Substitutions in a minibinder against DNA polymerase III subunit chi

The target is the chi subunit of DNA polymerase III from Legionellales, an accessory protein of bacterial DNA replication. The site spans a helix rich in charged residues, the neighbouring strands and nearby loops, and a 76-residue minibinder meets it with its first two helices.

Target sequence: MSPIRVDFYLLASSLPESRWLVACRLIEKAYTKGHTIFVFCDNQQQAEYLDELLWTFKDDSFIPHNLQGEGPEPPPPVQIGYQKEPRGFTDILLNLSTNIPIFYTRFKRVIELVSNVEHEKEVSRLHYKKYRNKGCALHTHSIE

Starting binder: MSEIKKLRQAVVQAFFEAEDKDVELVSLLINMVETLEAGNEVSEEQIERLKKLLKKTTNEEIIELAEQFLEILENQ

The predicted pose of the binder on its target:
């Protein structure tokens, strides 16, 4: 079994809107490369915000997505949730929550976004150590 | 890729790998690199603090990254 790959992206900006736009860019990139993606948010408000933002962040963006619990079966290649383990997603987990969901172990790759805010950077180091202790393959990036 | 952007990527890697004793140094360096990259002035207080923390660390990679930053700053 290959180890789970975990990519940490540290944002240059501490502005909240930058985090959401970077998330959209990462989702688009993964989708255009043929991946399926589950996005895990802290709460319903965040999930709904991202759901709407994915339609509007780029004029010609056509990323099929839905909120977990809504829409068709089978689900589109991108699904956004905040509570439950998704059905049928095992490729990419984009973790936008402050916690590591226990179901991360079902995915081939996890992406962590880290705002340039001192508390969030500290939490990200704790996540980094947890993934390392579990034998994940870790990579780090800086992103605007 | 610009010199400051390459430095930022290296400092970010160092931040996640650093031992707890060096975290303050690397976190300060990240903030200073971000300030300079945004076109803002790095404060004298930050520069002084960075230099103090450098005297206490034995981590050669972190020292090299901080020295690279200071060289970039001098050339502004």
């Amino acid at each position: 079994m290959s180890p789970i790959r975990v990519d940490f992206y540290l944002l240059a900006s501490s502005l909240p809107e930058s985090r959401w736009l970077v998330a959209c860019r990462l989702i688009e990139k993964a989708y255009t490369k043929g991946h399926t993606i589950f996005v895990f948010c802290d709460n319903q408000q965040q999930a709904e915000y991202l759901d709407e933002l994915l339609w509007t962040f780029k004029d010609d963006s056509f990323i099929p997505h839905n909120l977990q619990g809504e829409g068709p079966e089978p689900p589109p290649p991108v699904q956004i949730g905040y509570q439950k383990e998704p059905r049928g997603f095992t490729d990419i987990l984009l973790n936008l929550s402050t916690n590591i969901p226990i179901f991360y172990t079902r995915f081939k790759r996890v992406i962590e976004l880290v705002s340039n805010v001192e508390h969030e950077k500290e939490v990200s180091r704790l996540h980094y150590k947890k993934y390392r202790n579990k034998g994940c393959a870790l990579h780090t990036h800086s992103i605007e | 890729m610009s010199e400051i952007k390459k430095l930022r990527q290296a400092v970010v890697q160092a931040f996640f790998e650093a031992e707890d004793k060096d975290v303050e140094l690397v976190s300060l360096l990240i903030n200073m690199v971000e300030t300079l990259e945004a076109g803002n002035e790095v404060s004298e207080e930050q520069i002084e603090r960075l230099k103090k923390l450098l005297k206490k660390t034995t981590n050669e990679e972190i020292i090299e990254l901080a020295e690279q930053f200071l060289e970039i700053l001098e050339n502004q």

All structures and effects described here are computational predictions and may differ from real binding. Each candidate is built on and compared with the reference, the best design so far.

The variant with Asp20 to Pro and Ser27 to Pro shows far poorer predicted binding. In the reference, these second-helix residues form salt bridges with target Arg125 and Lys129 and a hydrogen bond to target Glu118, respectively. No reliable complex emerges, probably because proline cannot supply these interactions and also disrupts helices.

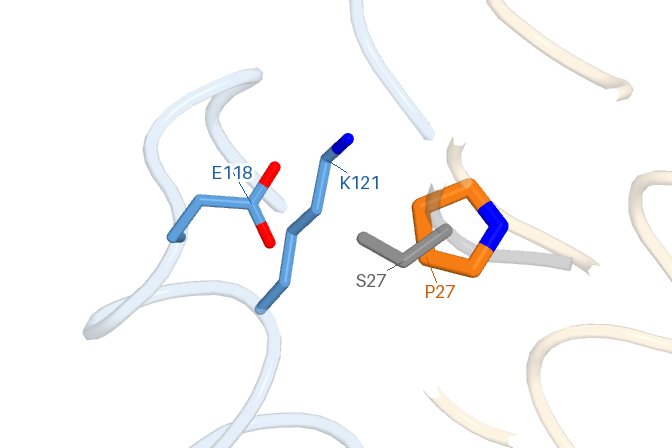
Ser27 to Pro beside target Glu118 and Lys121, with the old side chain gray, the new one orange and target residues blue. In every panel, a dashed line is a polar contact in that particular model; the text follows the consensus of the predictions, so the two can differ.

Here Val23 to Asp, in the second helix, sharply lowers predicted binding. Valine rests against target Arg125, whereas the candidate finds no dependable placement. Although aspartate complements arginine's charge, this spot seems to need nonpolar contact with the arginine's hydrocarbon stem.

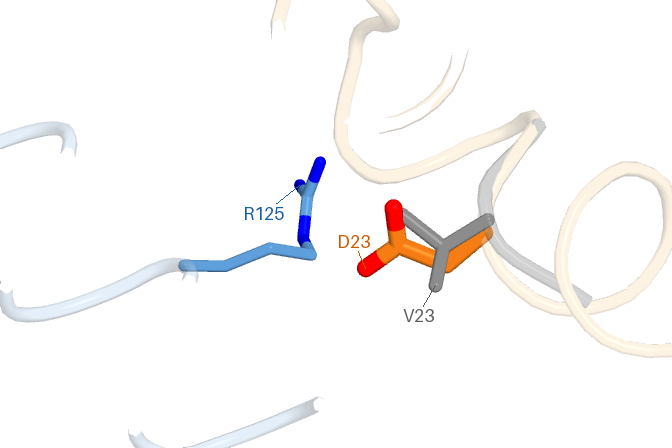
Val23 to Asp near target Arg125, with the variant laid onto the earlier pose.

When Lys5 to Arg and Glu17 to Asp are modelled in the first helix, the complex is essentially unaffected. Arg5 preserves the salt bridge to target Glu144. The shorter Asp17 keeps a hydrogen bond to target Tyr128 but loses the packing against it and the salt bridge to target Arg132. Binder Gln13 gains a hydrogen bond to Tyr128, perhaps compensating.

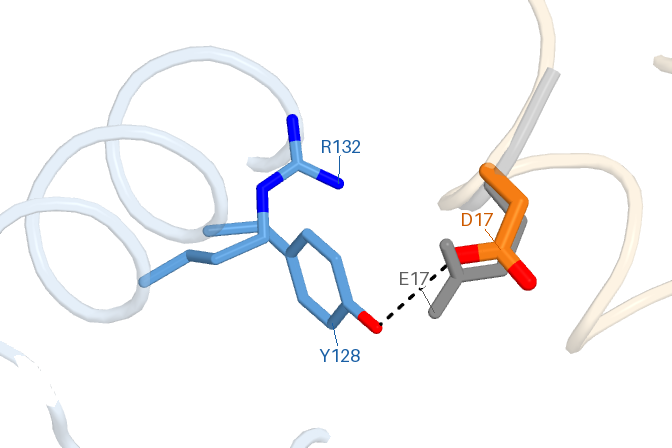
Glu17 to Asp with target Tyr128 and Arg132.

In the presence of Phe16 to Ile and Glu17 to Asp, predicted binding appears greatly diminished. The first-helix Phe16 nestles among target Phe8, Ser124, Tyr128 and Thr140, and the candidate has no convincing docked structure. Since Asp17 is tolerated in the preceding pair, the likelier cause is that branched isoleucine cannot fill the ring's space.

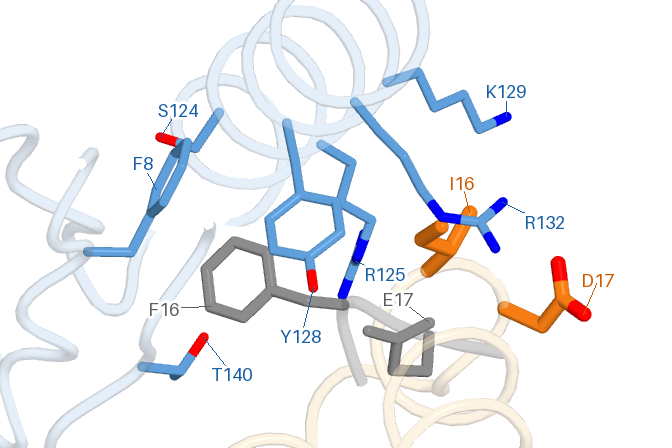
Phe16 to Ile and Glu17 to Asp amid target residues including Phe8, Tyr128 and Arg132.

Once Glu17 to Asn and Glu34 to Met are introduced, the predicted interaction persists much as before. Asn17 gives up target Tyr128 and replaces the salt bridge to target Arg132 with a hydrogen bond. In the second helix, Met34 extends its packing from target Ala12 to Leu10, and binder Asn31 gains a hydrogen bond to target Asn116. Gains and losses may cancel.

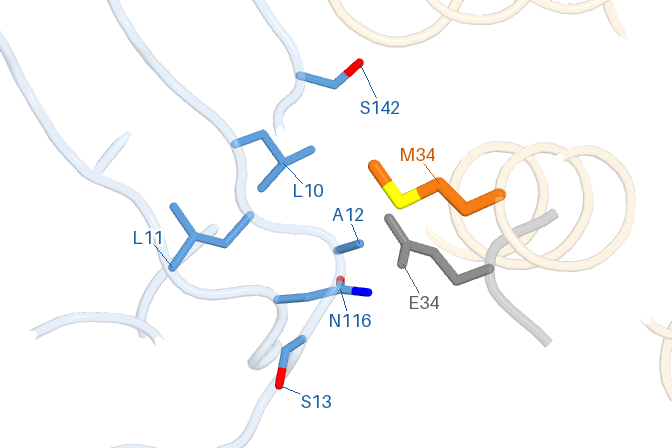
Glu34 to Met near target Leu10, Ala12 and Asn116.

The Gln9 to Ser variant shows roughly unchanged predicted binding. This first-helix residue only grazes the target, at Ser142 before and Thr140 afterwards, so little seems to depend on it.

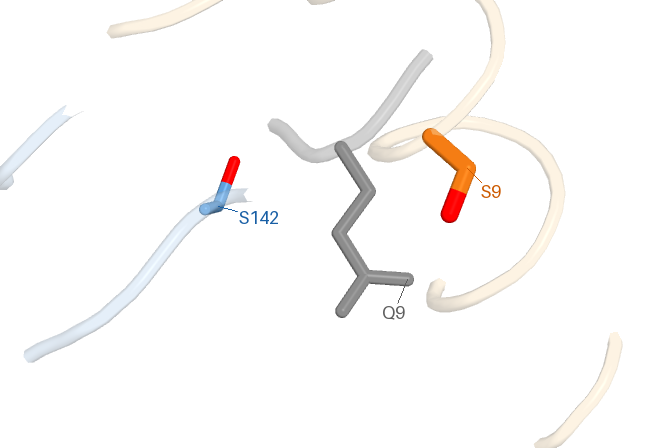
Gln9 to Ser near target Ser142.

Here Glu34 to Gln raises predicted binding, and the candidate becomes the reference. Both side chains lie against target Ala12, so the contacts do not explain the gain, although a neutral amide may suit this nonpolar neighbour better than a charge.

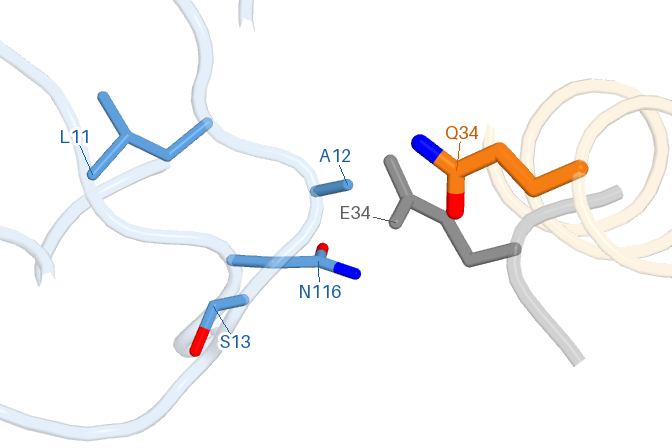
Glu34 to Gln beside target Leu11, Ala12, Ser13 and Asn116.

When Phe16 to Gln and Glu19 to Gln are modelled, the complex is strongly destabilized, with no trustworthy arrangement. Glu19, in the loop between the first two helices, only brushes target Arg125. Replacing the well-packed ring at 16 with a flexible polar chain is the more plausible cause, though the pair does not isolate it.

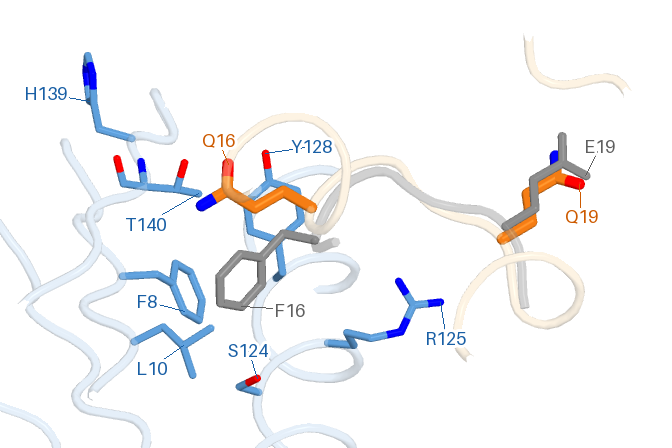
Phe16 to Gln and Glu19 to Gln near target Phe8, Arg125 and Tyr128, with the variant laid onto the earlier pose.

In the presence of Phe16 to Arg, predicted binding appears severely diminished. This substitution alone leaves the binder without a credible position on the target. The pocket between target Phe8 and Tyr128 apparently needs an aromatic ring and accommodates a charged chain poorly.

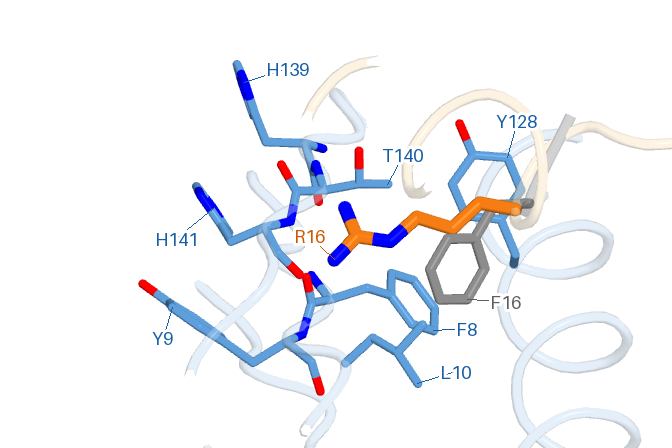
Phe16 to Arg near target Phe8, Tyr128 and Thr140, with the variant laid onto the earlier pose.

Once Asp20 to His is introduced, the predicted interaction weakens. The salt bridges to target Arg125 and Lys129 give way to a glancing contact with Arg125, suggesting that this basic patch favors a negative partner.

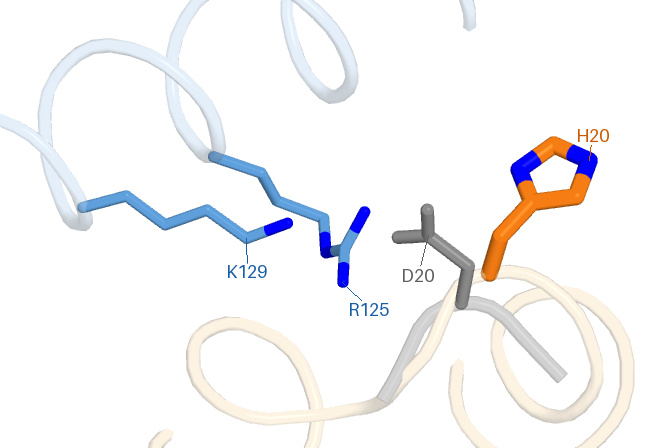
Asp20 to His with target Arg125 and Lys129.

The variant with Phe16 to Tyr and Gln34 to Phe shows far better predicted binding and becomes the reference. Tyr16 keeps the ring's contacts, adds packing on target Arg125 and hydrogen-bonds to target Ser124. Phe34 spreads beyond target Ala12 to Leu10, Leu11, Asn116 and Ser142, while binder Arg8 gains a hydrogen bond to the Ser142 backbone. Both rings plausibly improve the fit, but their shares cannot be separated.

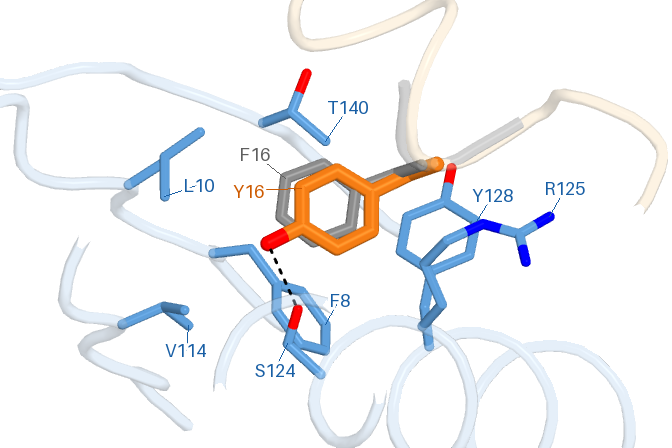
Phe16 to Tyr among target residues including Phe8, Ser124, Arg125 and Tyr128.

Here Arg8 to Lys and Phe15 to Val, both in the first helix, drastically lower predicted binding. In the reference, Arg8 packs against and hydrogen-bonds to target Ser142, and Phe15 lies across target Lys121 and Arg125. The candidate does not dock convincingly. Valine may be too small to cover those long side chains, though Lys8 could also contribute.

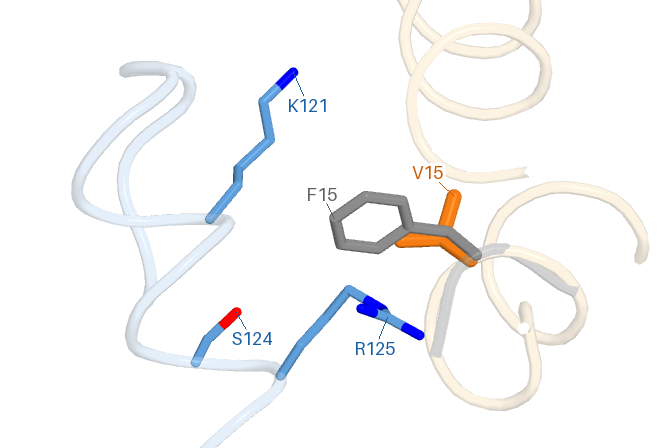
Phe15 to Val near target Lys121, Ser124 and Arg125, with the variant laid onto the earlier pose.

When Arg8 to Ala and Asn31 to Asp are modelled, the complex is stabilized, and both carry into the reference. Ala8 hardly reaches target Ser142, but binder Gln9 now hydrogen-bonds to that serine and binder Val12 packs against it. In the second helix, Asp31 retains the hydrogen bond to target Asn116 and adds a salt bridge to target Lys121, which may outweigh its closeness to the like-charged target Glu118. Arg8 is apparently dispensable, pointing to Val15 in the preceding loss.

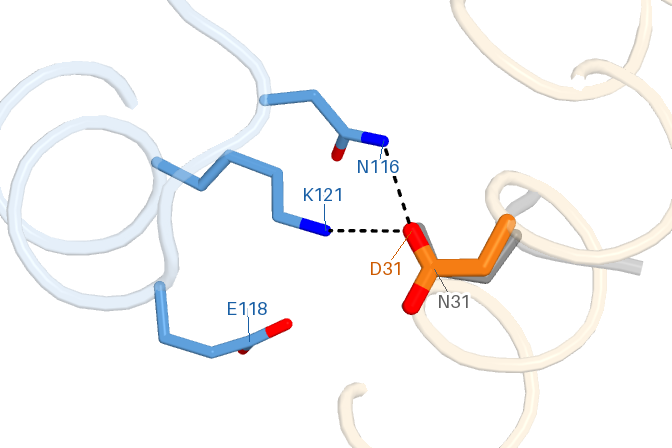
Asn31 to Asp with target Asn116, Glu118 and Lys121.

In the presence of Tyr16 to Arg and Glu17 to Asp, predicted binding appears greatly diminished, and no reliable complex forms. The substitutions remove the ring that fills the pocket and shorten the side chain reaching target Tyr128 and Arg132. The earlier result for Arg16 alone suggests that it is mainly responsible.

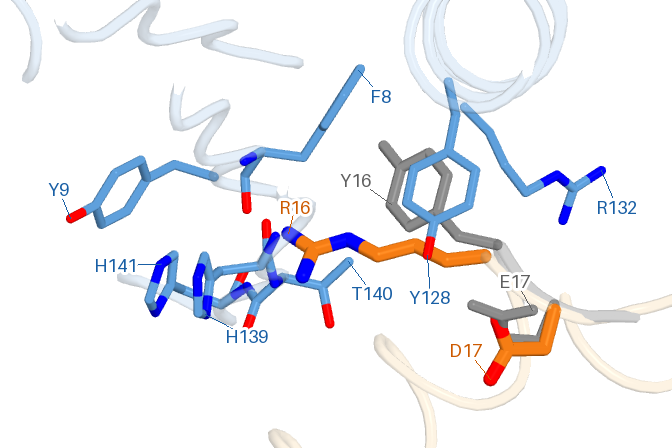
Tyr16 to Arg and Glu17 to Asp near target Phe8, Tyr128 and Arg132, with the variant laid onto the earlier pose.

Once Val23 to Ala and Glu37 to Gln are introduced, the predicted interaction strengthens, giving a new reference. Ala23 remains nonpolar and still rests on target Arg125. In the second helix, Gln37 replaces an acid close to target Glu144 with an amide that packs against it and hydrogen-bonds to it. Relief of charge repulsion is a plausible but unisolated cause, and the gain comes despite binder Gln9 losing a hydrogen bond to target Ser142.

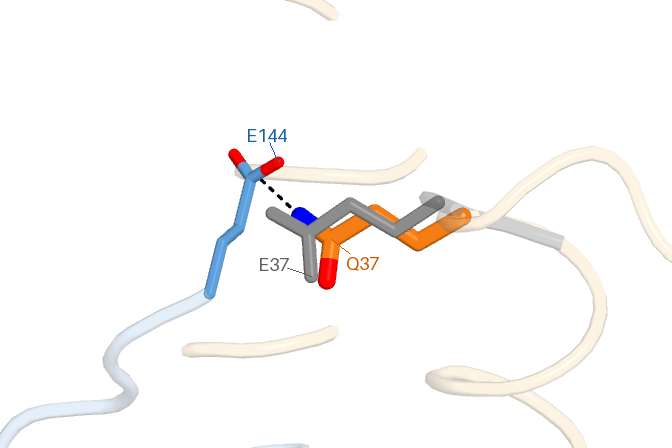
Glu37 to Gln with target Glu144.

The variant with Ala8 to Ser and Phe15 to Gln shows much poorer predicted binding. Ser8 adds a hydrogen bond to target Ser142. Gln15 keeps the contacts with target Lys121 and Arg125 and hydrogen-bonds to the Lys121 backbone, while binder Ala23 loses touch with Arg125. These changes hardly explain so large a drop, but the new hydrogen bonds may be a poor exchange for the ring's broad nonpolar face.

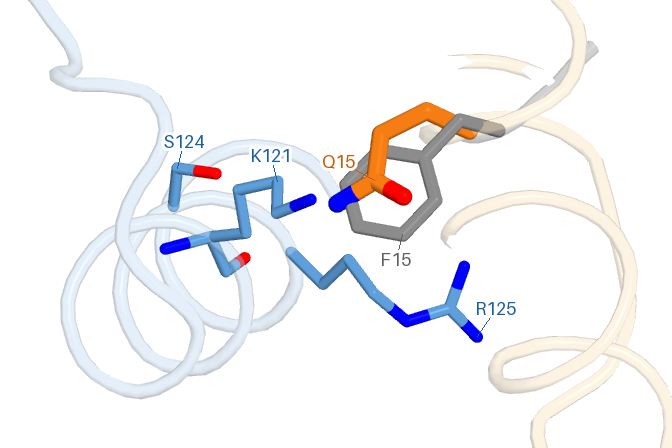
Phe15 to Gln with target Lys121, Ser124 and Arg125.

Here Met1 to Gln and Lys52 to Glu keep predicted binding about steady. Neither position, at the binder's N-terminus and in its third helix respectively, contacts the target consistently before or after.

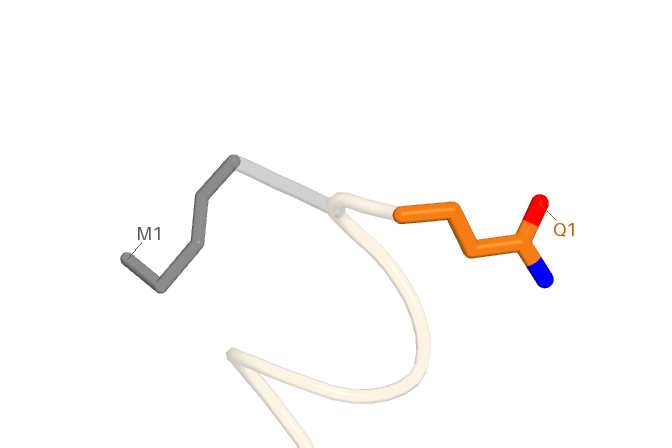
Met1 to Gln, with the old binder laid onto the new pose and no target residue close enough to draw.

When Lys55 to Ala is modelled, the complex is largely unaffected. Neither side chain makes lasting contact with the target from this third-helix position.

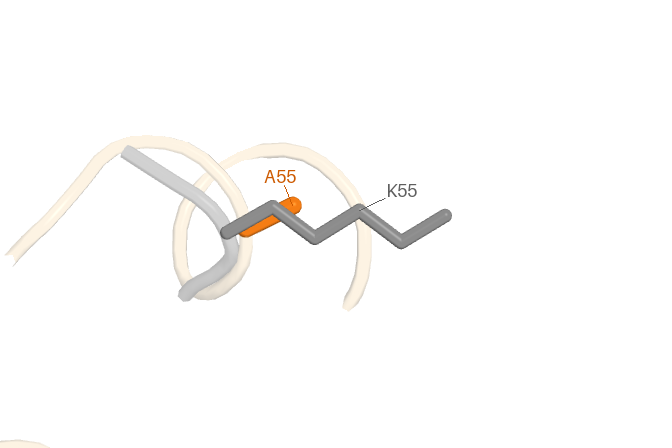
Lys55 to Ala, with no target residue close enough to draw.

In the presence of Lys5 to Glu and Ile30 to Ala, predicted binding appears little changed. Position 5 trades a faint contact with target Glu144 for a like-charge approach, and Ala30, in the second helix, no longer packs on target Leu10. Binder Phe34 loses target Leu11, while binder Gln9 settles against target Ser142. The altered contacts seem peripheral, and the reference stands.

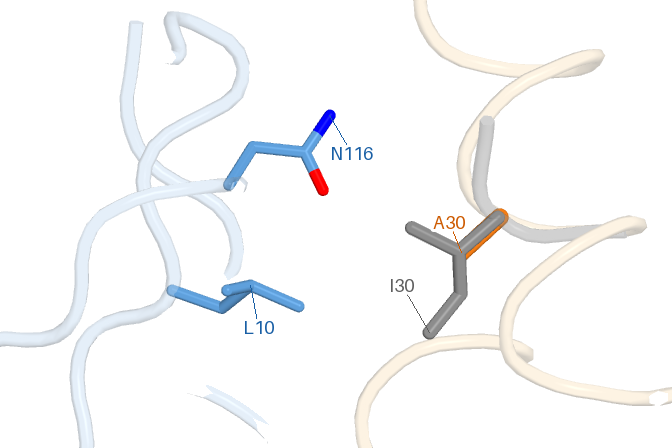
Ile30 to Ala near target Leu10 and Asn116.

The best design overall carries Arg8 to Ala, Phe16 to Tyr, Val23 to Ala, Asn31 to Asp, Glu34 to Phe and Glu37 to Gln. It is predicted to bind far better than the starting binder, with a confidently modelled interface.

Final binder: MSEIKKLAQAVVQAFYEAEDKDAELVSLLIDMVFTLQAGNEVSEEQIERLKKLLKKTTNEEIIELAEQFLEILENQ

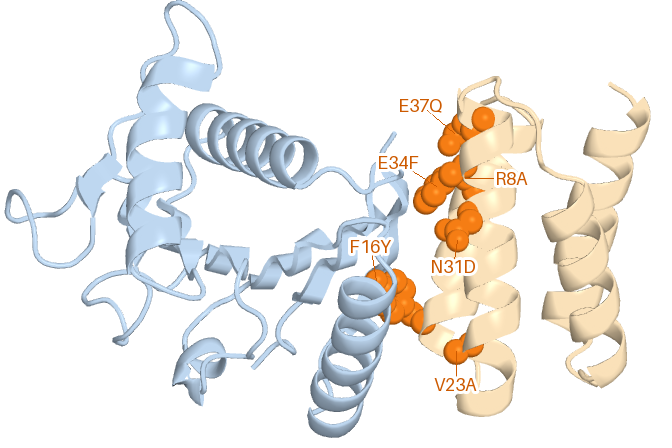
The final complex, with the target pale blue, the binder pale orange and side chains that differ from the start as orange spheres.

For this target, the predictions favor an interface built on aromatic rings. Binder position 16 needs one in the pocket lined by target Phe8, Ser124, Tyr128 and Thr140, with tyrosine adding a hydrogen bond. Phenylalanine suits position 15, across target Lys121 and Arg125, and position 34, over target Leu10 to Ala12. Around these, the predictions favor aspartate at 20 for target Arg125 and Lys129, a small nonpolar residue at 23 and, less certainly because they arrive in pairs, aspartate at 31 for target Lys121 and a neutral amide at 37 beside target Glu144.

Positions 5, 9, 17 and 30 and the sampled positions away from the interface appear tolerant. The predictions disfavor nonaromatic residues at 15 or 16, loss of the acid at 20, an acid at 23 and prolines in the second helix.